Substitutions in a minibinder against a bacterial PadR family protein

The binder covered a mixed surface of helix, strand and loop on its target, a bacterial transcription regulator PadR N-terminal domain-containing protein. Exposed tyrosines, a histidine and a tryptophan lay there among acidic and basic side chains. The 69-residue minibinder met this surface mainly through its second and third helices.

Target sequence: MKNHRELLKGSTDHLLLSLIEQEPTYGYQLIKEIGKRSGGYFQFKESTLYPALHRLENEGFIEGKWERLPNGQERRYYYLTESGRRVLNEKRNEWLGFSAAVNLVIEPVKVSEGVKF

Starting binder sequence: MDEVLEVLRRMRELVELAPEMPIEEAEREFKELMEEYDEGEDEINEEASDIFERLYPAFYRVIDRKRRQ

Predicted starting complex, target first:
Amino acid sequence: MKNHRELLKGSTDHLLLSLIEQEPTYGYQLIKEIGKRSGGYFQFKESTLYPALHRLENEGFIEGKWERLPNGQERRYYYLTESGRRVLNEKRNEWLGFSAAVNLVIEPVKVSEGVKF
Amino acid sequence: MDEVLEVLRRMRELVELAPEMPIEEAEREFKELMEEYDEGEDEINEEASDIFERLYPAFYRVIDRKRRQ
Repeated sequence: MKNHRELLKGSTDHLLLSLIEQEPTYGYQLIKEIGKRSGGYFQFKESTLYPALHRLENEGFIEGKWERLPNGQERRYYYLTESGRRVLNEKRNEWLGFSAAVNLVIEPVKVSEGVKF
Repeated sequence: MDEVLEVLRRMRELVELAPEMPIEEAEREFKELMEEYDEGEDEINEEASDIFERLYPAFYRVIDRKRRQ
């Protein structure tokens, strides 16, 4: 396998949109949740996360809203748009087809102990 | 933590200077600071991350304005 970075680049938008669909959330929480749910396989950093969020927002797939916290500070929460929901569905379908195709090639071919051709 | 906050302060200063800088130079320096920020990963908390989140779009708003000129 060439490296984690190539696989991660293809999955970043899918991961972010999926988590935001489940509930509105903010950047630091996205980093923590991705790390936790992936068992540490994905370890996003702010320098990777915020460019992706900025791009998704500019493309209209998510909407950021500033909300005031009890301590007076503000936090930006992200919400999925209708366009974002459509793109998320497309990415899930693409992943399902891609992963199925990859598995057909990389899984070891069983010796034909029960199948004759 | 002091190192992470210091990098953030330098990023903020860069946002303030960027209107007077060549675009390529400003972007190169901002990206280098983001990498330096990442190197402090164990010291990053919610406060630092919220600051980073505010600075990133502020910087690229300046860059986008310069490109339209």

All structures were predicted, and each effect came from comparing the computed interfaces rather than from measurement. Each step made one substitution in the best design so far and was judged against that design.

1. D38W replaced an aspartate in the binder's second helix that lay against target K45 and hydrogen-bonded to target S47, close to the like charge of target E46. The substitution was predicted to weaken binding greatly. The complex could no longer be modelled with confidence, so no new contacts could be assigned. Tryptophan was perhaps too bulky for this polar site.

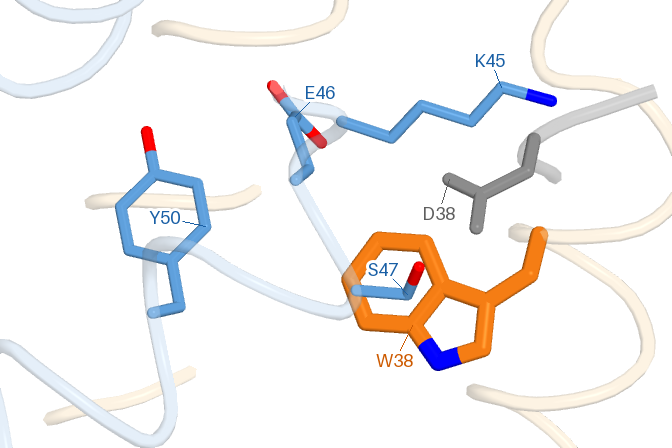
D38W beside target K45, E46 and S47, with the old side chain gray, the new one orange and target residues blue. In every panel, a dashed line is a polar contact in that particular model; a bond that most other predictions lack is treated as absent in the text.

2. E46D shortened a third-helix glutamate that touched target Y26, Y28 and R75, with a hydrogen bond to Y26 and a salt bridge to R75. A large predicted loss followed. Aspartate kept the salt bridge and the Y28 contact but lost Y26 entirely, suggesting that this position needed reach as well as charge.

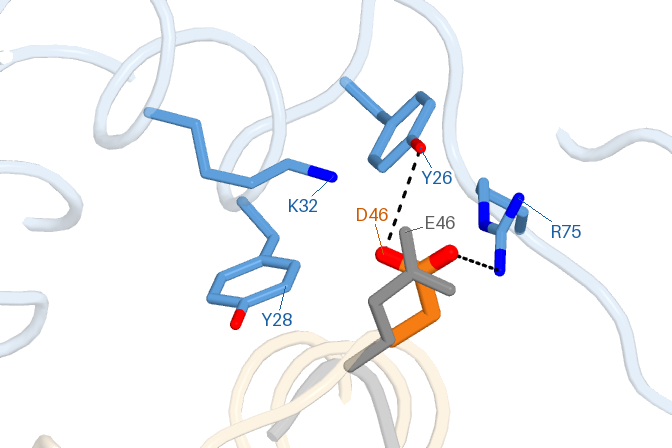
Binder E46D with target Y26, Y28 and R75.

3. P57Y exchanged a third-helix proline that only grazed target H54 for tyrosine. This was predicted to strengthen binding and was carried forward. The tyrosine lay against target H54, W66 and R76 and hydrogen-bonded to target E57 and Y78. It probably filled unused space with a ring and hydroxyl suited to these aromatic and polar neighbours, and removing proline may also have steadied the helix.

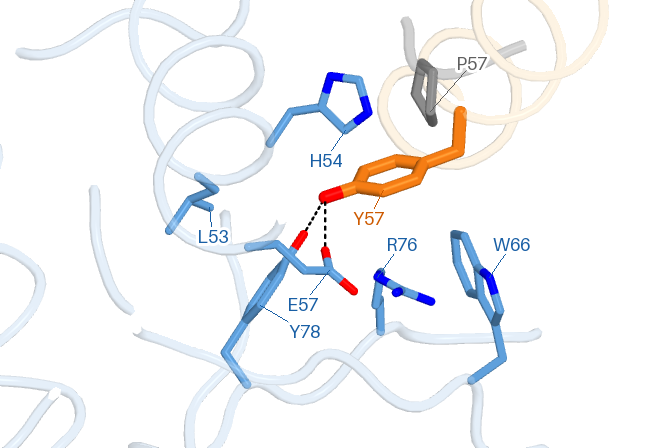
P57Y among target H54, E57, W66, R76 and Y78.

4. E53Y put a ring in place of a third-helix glutamate that contacted target Y50, R76 and Y78 and hydrogen-bonded to Y78. Binding was predicted to weaken sharply. The tyrosine touched target Y50, W66, R75 and R76 and bonded to the R76 backbone, but lost Y78. Binder E46 also stopped packing against target Y26 and R75, so the ring may have unsettled the neighbouring interface.

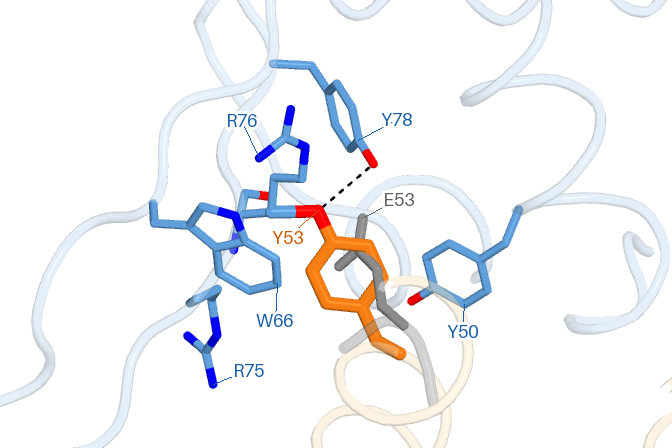
E53Y with target Y50, W66, R75, R76 and Y78.

5. E53S trimmed the same glutamate, which still touched target Y50, R76 and Y78. The result was a predicted gain, and this variant became the best design so far. Serine touched only target Y50, while binder Y57 gained packing against target E57. Taken with the tyrosine result, this suggested that a small side chain here let its neighbours settle onto the target.

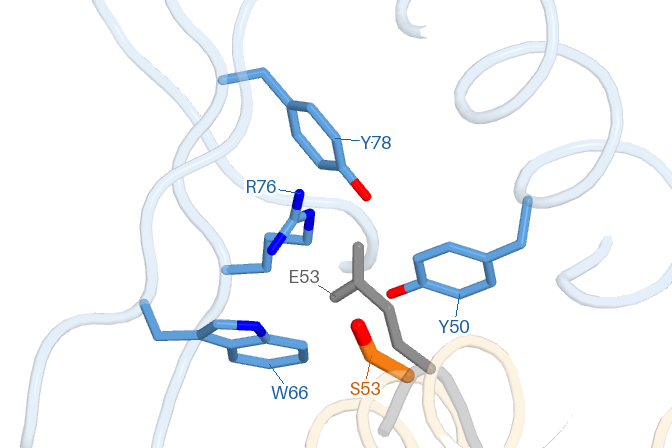
E53S beside target Y50, R76 and Y78.

6. F52W enlarged a third-helix phenylalanine that rested on target E46 and Y50. Predicted binding was essentially unchanged, and phenylalanine stayed. Tryptophan kept those contacts and reached target S47, but binder M34 lost its own contact with S47. The larger ring appeared to redistribute contacts without a net benefit.

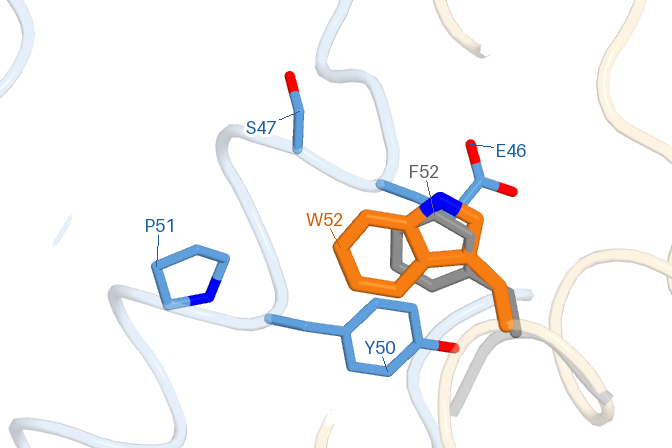
F52W near target E46, S47 and Y50.

7. R54N replaced a third-helix arginine lying against target W66 and E74. Neither a gain nor a loss was predicted, so arginine remained. Asparagine still touched W66 and hydrogen-bonded to the E74 backbone, which implied that the length and charge of arginine were dispensable here.

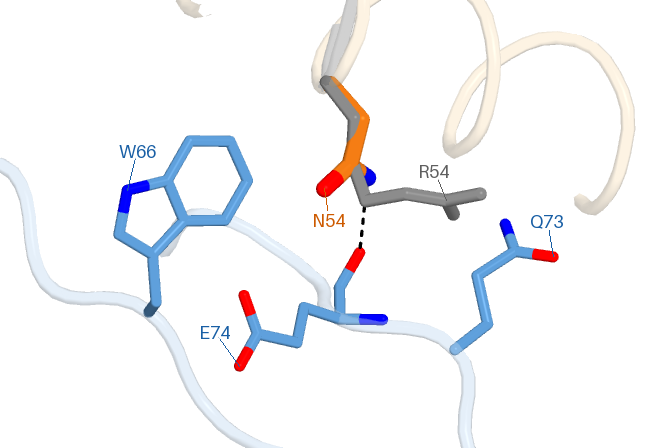
R54N with target W66, Q73 and E74.

8. S49K lengthened a third-helix serine that touched target Y28 and hydrogen-bonded to target E46. The predicted loss was large. Lysine kept the Y28 contact and formed a salt bridge with target E46, yet the binder's own E46 lost its hydrogen bond to target Y26 and its packing against Y26 and R75. Accommodating the long side chain probably cost more than the new charge pair returned.

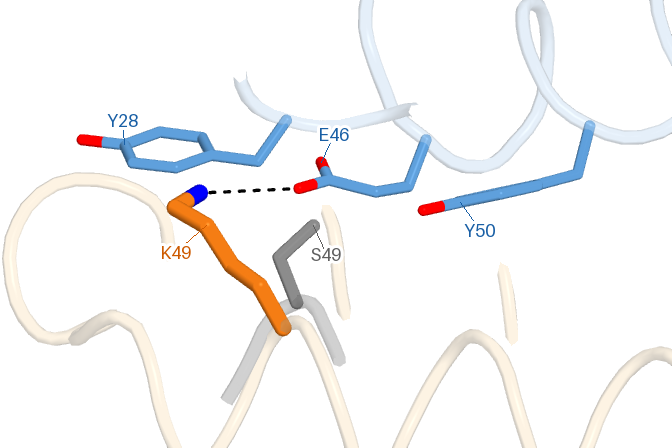
S49K among target Y28, E46 and Y50.

9. N45D placed a negative charge in the loop before the binder's third helix, where asparagine made only marginal contact with target Y28. It left predicted binding about the same and was not kept. Aspartate was equally peripheral, and probably too little engaged for its charge to matter.

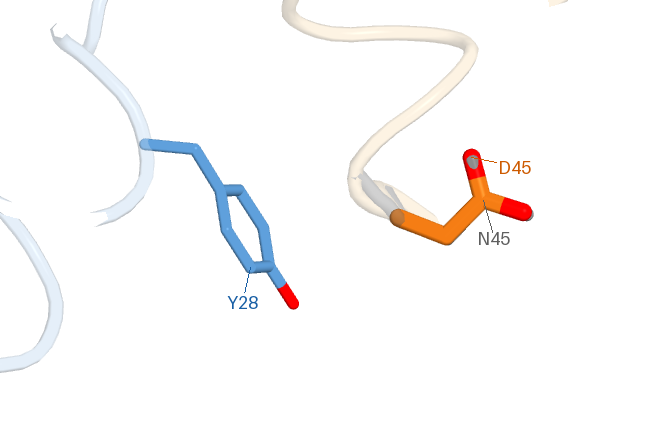
N45D beside target Y28.

10. E47K reversed the charge of a third-helix glutamate that touched and hydrogen-bonded to target Q73. No appreciable change in binding was predicted, and glutamate was retained. Lysine merely brushed Q73, so the lost hydrogen bond seemed to have contributed little.

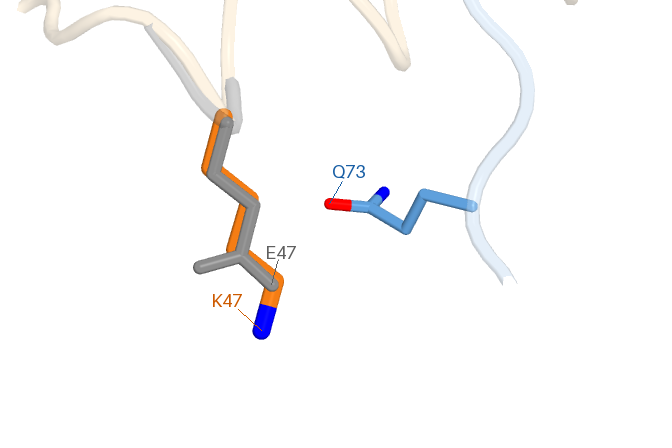
E47K next to target Q73.

11. M34H substituted histidine for a second-helix methionine resting on target S47. The substitution was predicted to weaken binding. Histidine also touched S47, and the contacts did not explain the difference. A rigid, polar ring may simply have fitted less well than the flexible, nonpolar methionine.

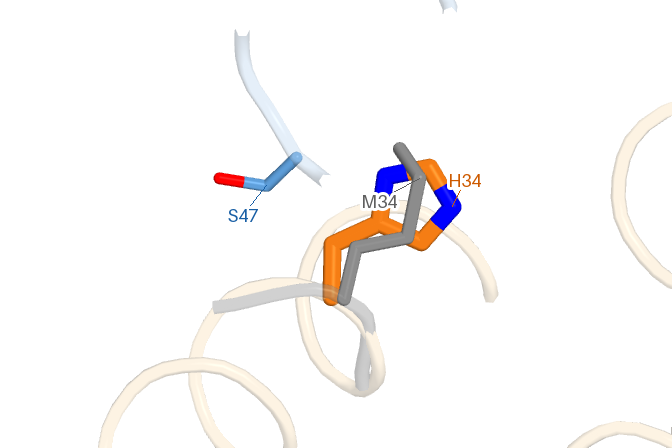
M34H with target S47.

12. Y56F removed the hydroxyl from a third-helix tyrosine that lay across target Y50, P51 and H54 and hydrogen-bonded to H54. Predicted binding held level, and tyrosine stayed. Phenylalanine preserved the packing without the hydrogen bond, which pointed to the ring as the useful part of this residue.

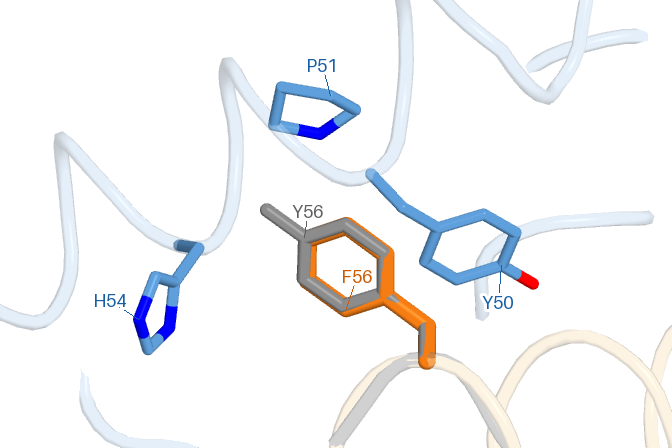
Y56F against target Y50, P51 and H54.

13. F52E introduced an acid where the binder's phenylalanine met target E46 and Y50. This brought a predicted loss. Glutamate gave up the Y50 contact and set its negative charge beside target E46. Repulsion and lost aromatic packing were both plausible causes, consistent with the earlier tolerance of tryptophan.

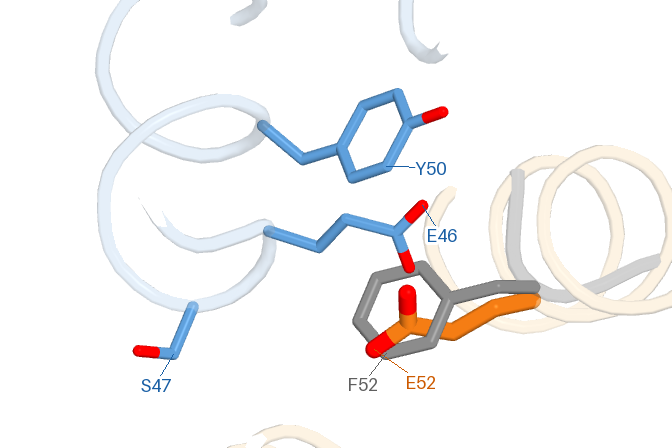
F52E near target E46, S47 and Y50.

14. S49H returned to the binder serine that touched target Y28 and hydrogen-bonded to target E46. Binding was predicted to weaken. Histidine contacted target G27, Y28 and Y50 and hydrogen-bonded to target E46, Y50 and the Y28 backbone. However, binder E46 lost packing against target Y26 and R75, as did binder Y57 against target H54. Like lysine, the larger residue seemed to make its contacts at its neighbours' expense.

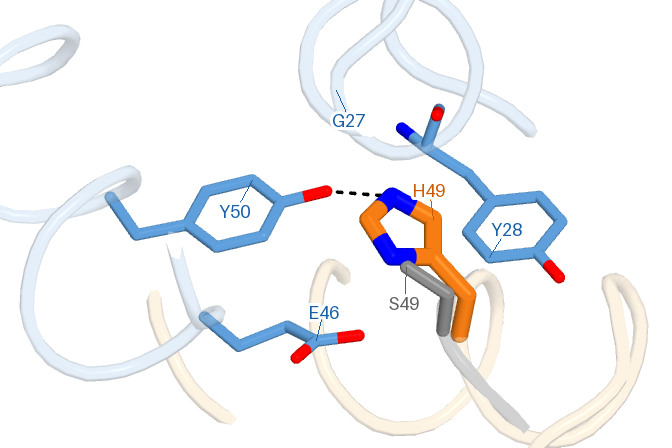
S49H among target G27, Y28, E46 and Y50.

15. Y56R exchanged the binder tyrosine covering target Y50, P51 and H54 for arginine. A large loss of binding was predicted. Arginine touched the same residues and kept a hydrogen bond to H54, so its own contacts offered little explanation. Elsewhere, binder M34 lost target S47 and binder Y57 lost target H54. A flexible, charged chain was probably a poor substitute for an aromatic ring on this patch.

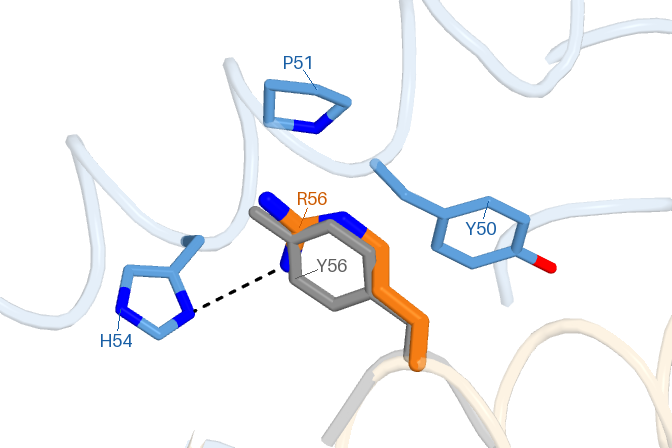
Y56R with target Y50, P51 and H54.

16. E47Y placed an aromatic residue where the binder's glutamate hydrogen-bonded to target Q73. The predicted effect was neutral, and the substitution was set aside. Tyrosine lay against Q73 without the hydrogen bond. Together with the lysine result, this suggested a permissive position at the edge of the interface.

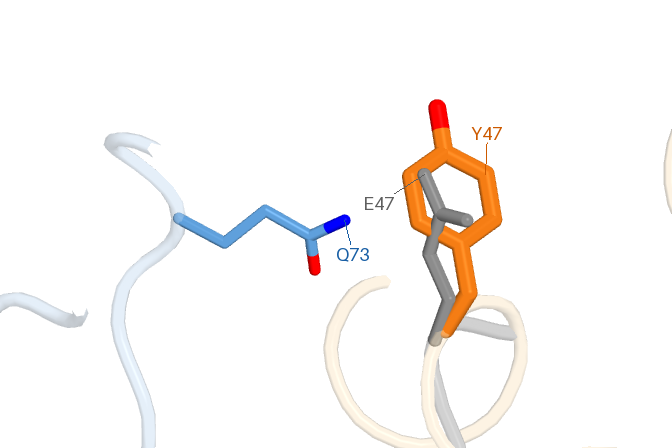
E47Y beside target Q73.

17. Y37F removed the hydroxyl from a second-helix tyrosine that rested against target E46. It was predicted to strengthen binding and was kept. Phenylalanine held the same contact, while binder S49 regained packing against target E46 and binder R54 bonded to the backbone of target E74. The local contacts gave no clear reason, although the change may have spared the cost of partly burying a hydroxyl.

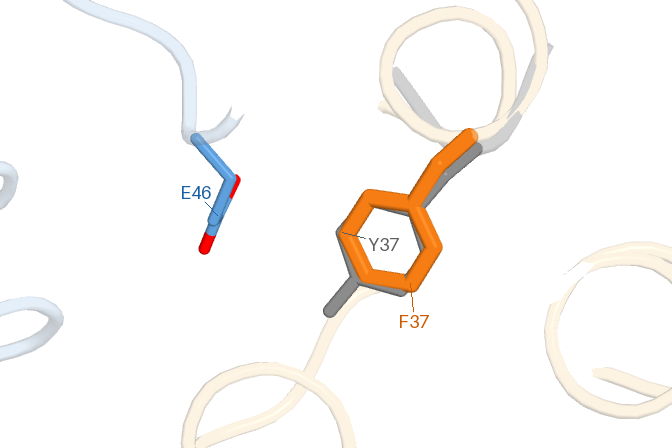
Y37F next to target E46.

The best design overall carried P57Y, E53S and Y37F. Its interface was modelled with confidence, and it showed a large predicted gain in binding over the starting design.

Final binder sequence: MDEVLEVLRRMRELVELAPEMPIEEAEREFKELMEEFDEGEDEINEEASDIFSRLYYAFYRVIDRKRRQ

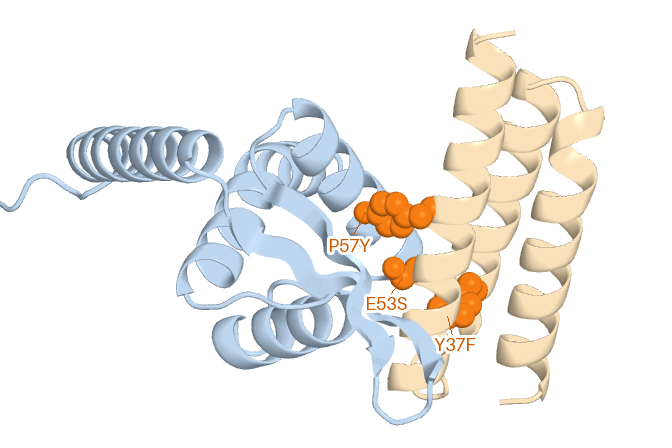
The whole final complex, with the target pale blue, the binder pale orange and the side chains that differ from the start as orange spheres.

Taken together, the predictions favored a binder with aromatic side chains along its third helix. Position 52 accepted phenylalanine or tryptophan against target E46 and Y50, and position 56 accepted tyrosine or phenylalanine over target Y50, P51 and H54. Tyrosine at 57 spanned the target's helix and strands, from H54 to W66 and R76. In the second helix, phenylalanine was preferred to tyrosine at 37, and methionine to histidine at 34.

The favored polar anchors were a full-length glutamate at binder position 46, reaching target Y26 and R75, and aspartate at 38 beside target K45 and S47, although only tryptophan was compared with the latter. Between the anchors and the rings, serine was preferred at binder positions 49 and 53, whereas positions 45, 47 and 54 tolerated the substitutions tried. The predictions argued against bulk at 38, 49 and 53, a shorter acid at 46, an acid at 52 and arginine at 56. Added contacts did not by themselves bring a predicted gain, particularly when they came with a loosening of binder E46 from target Y26 and R75.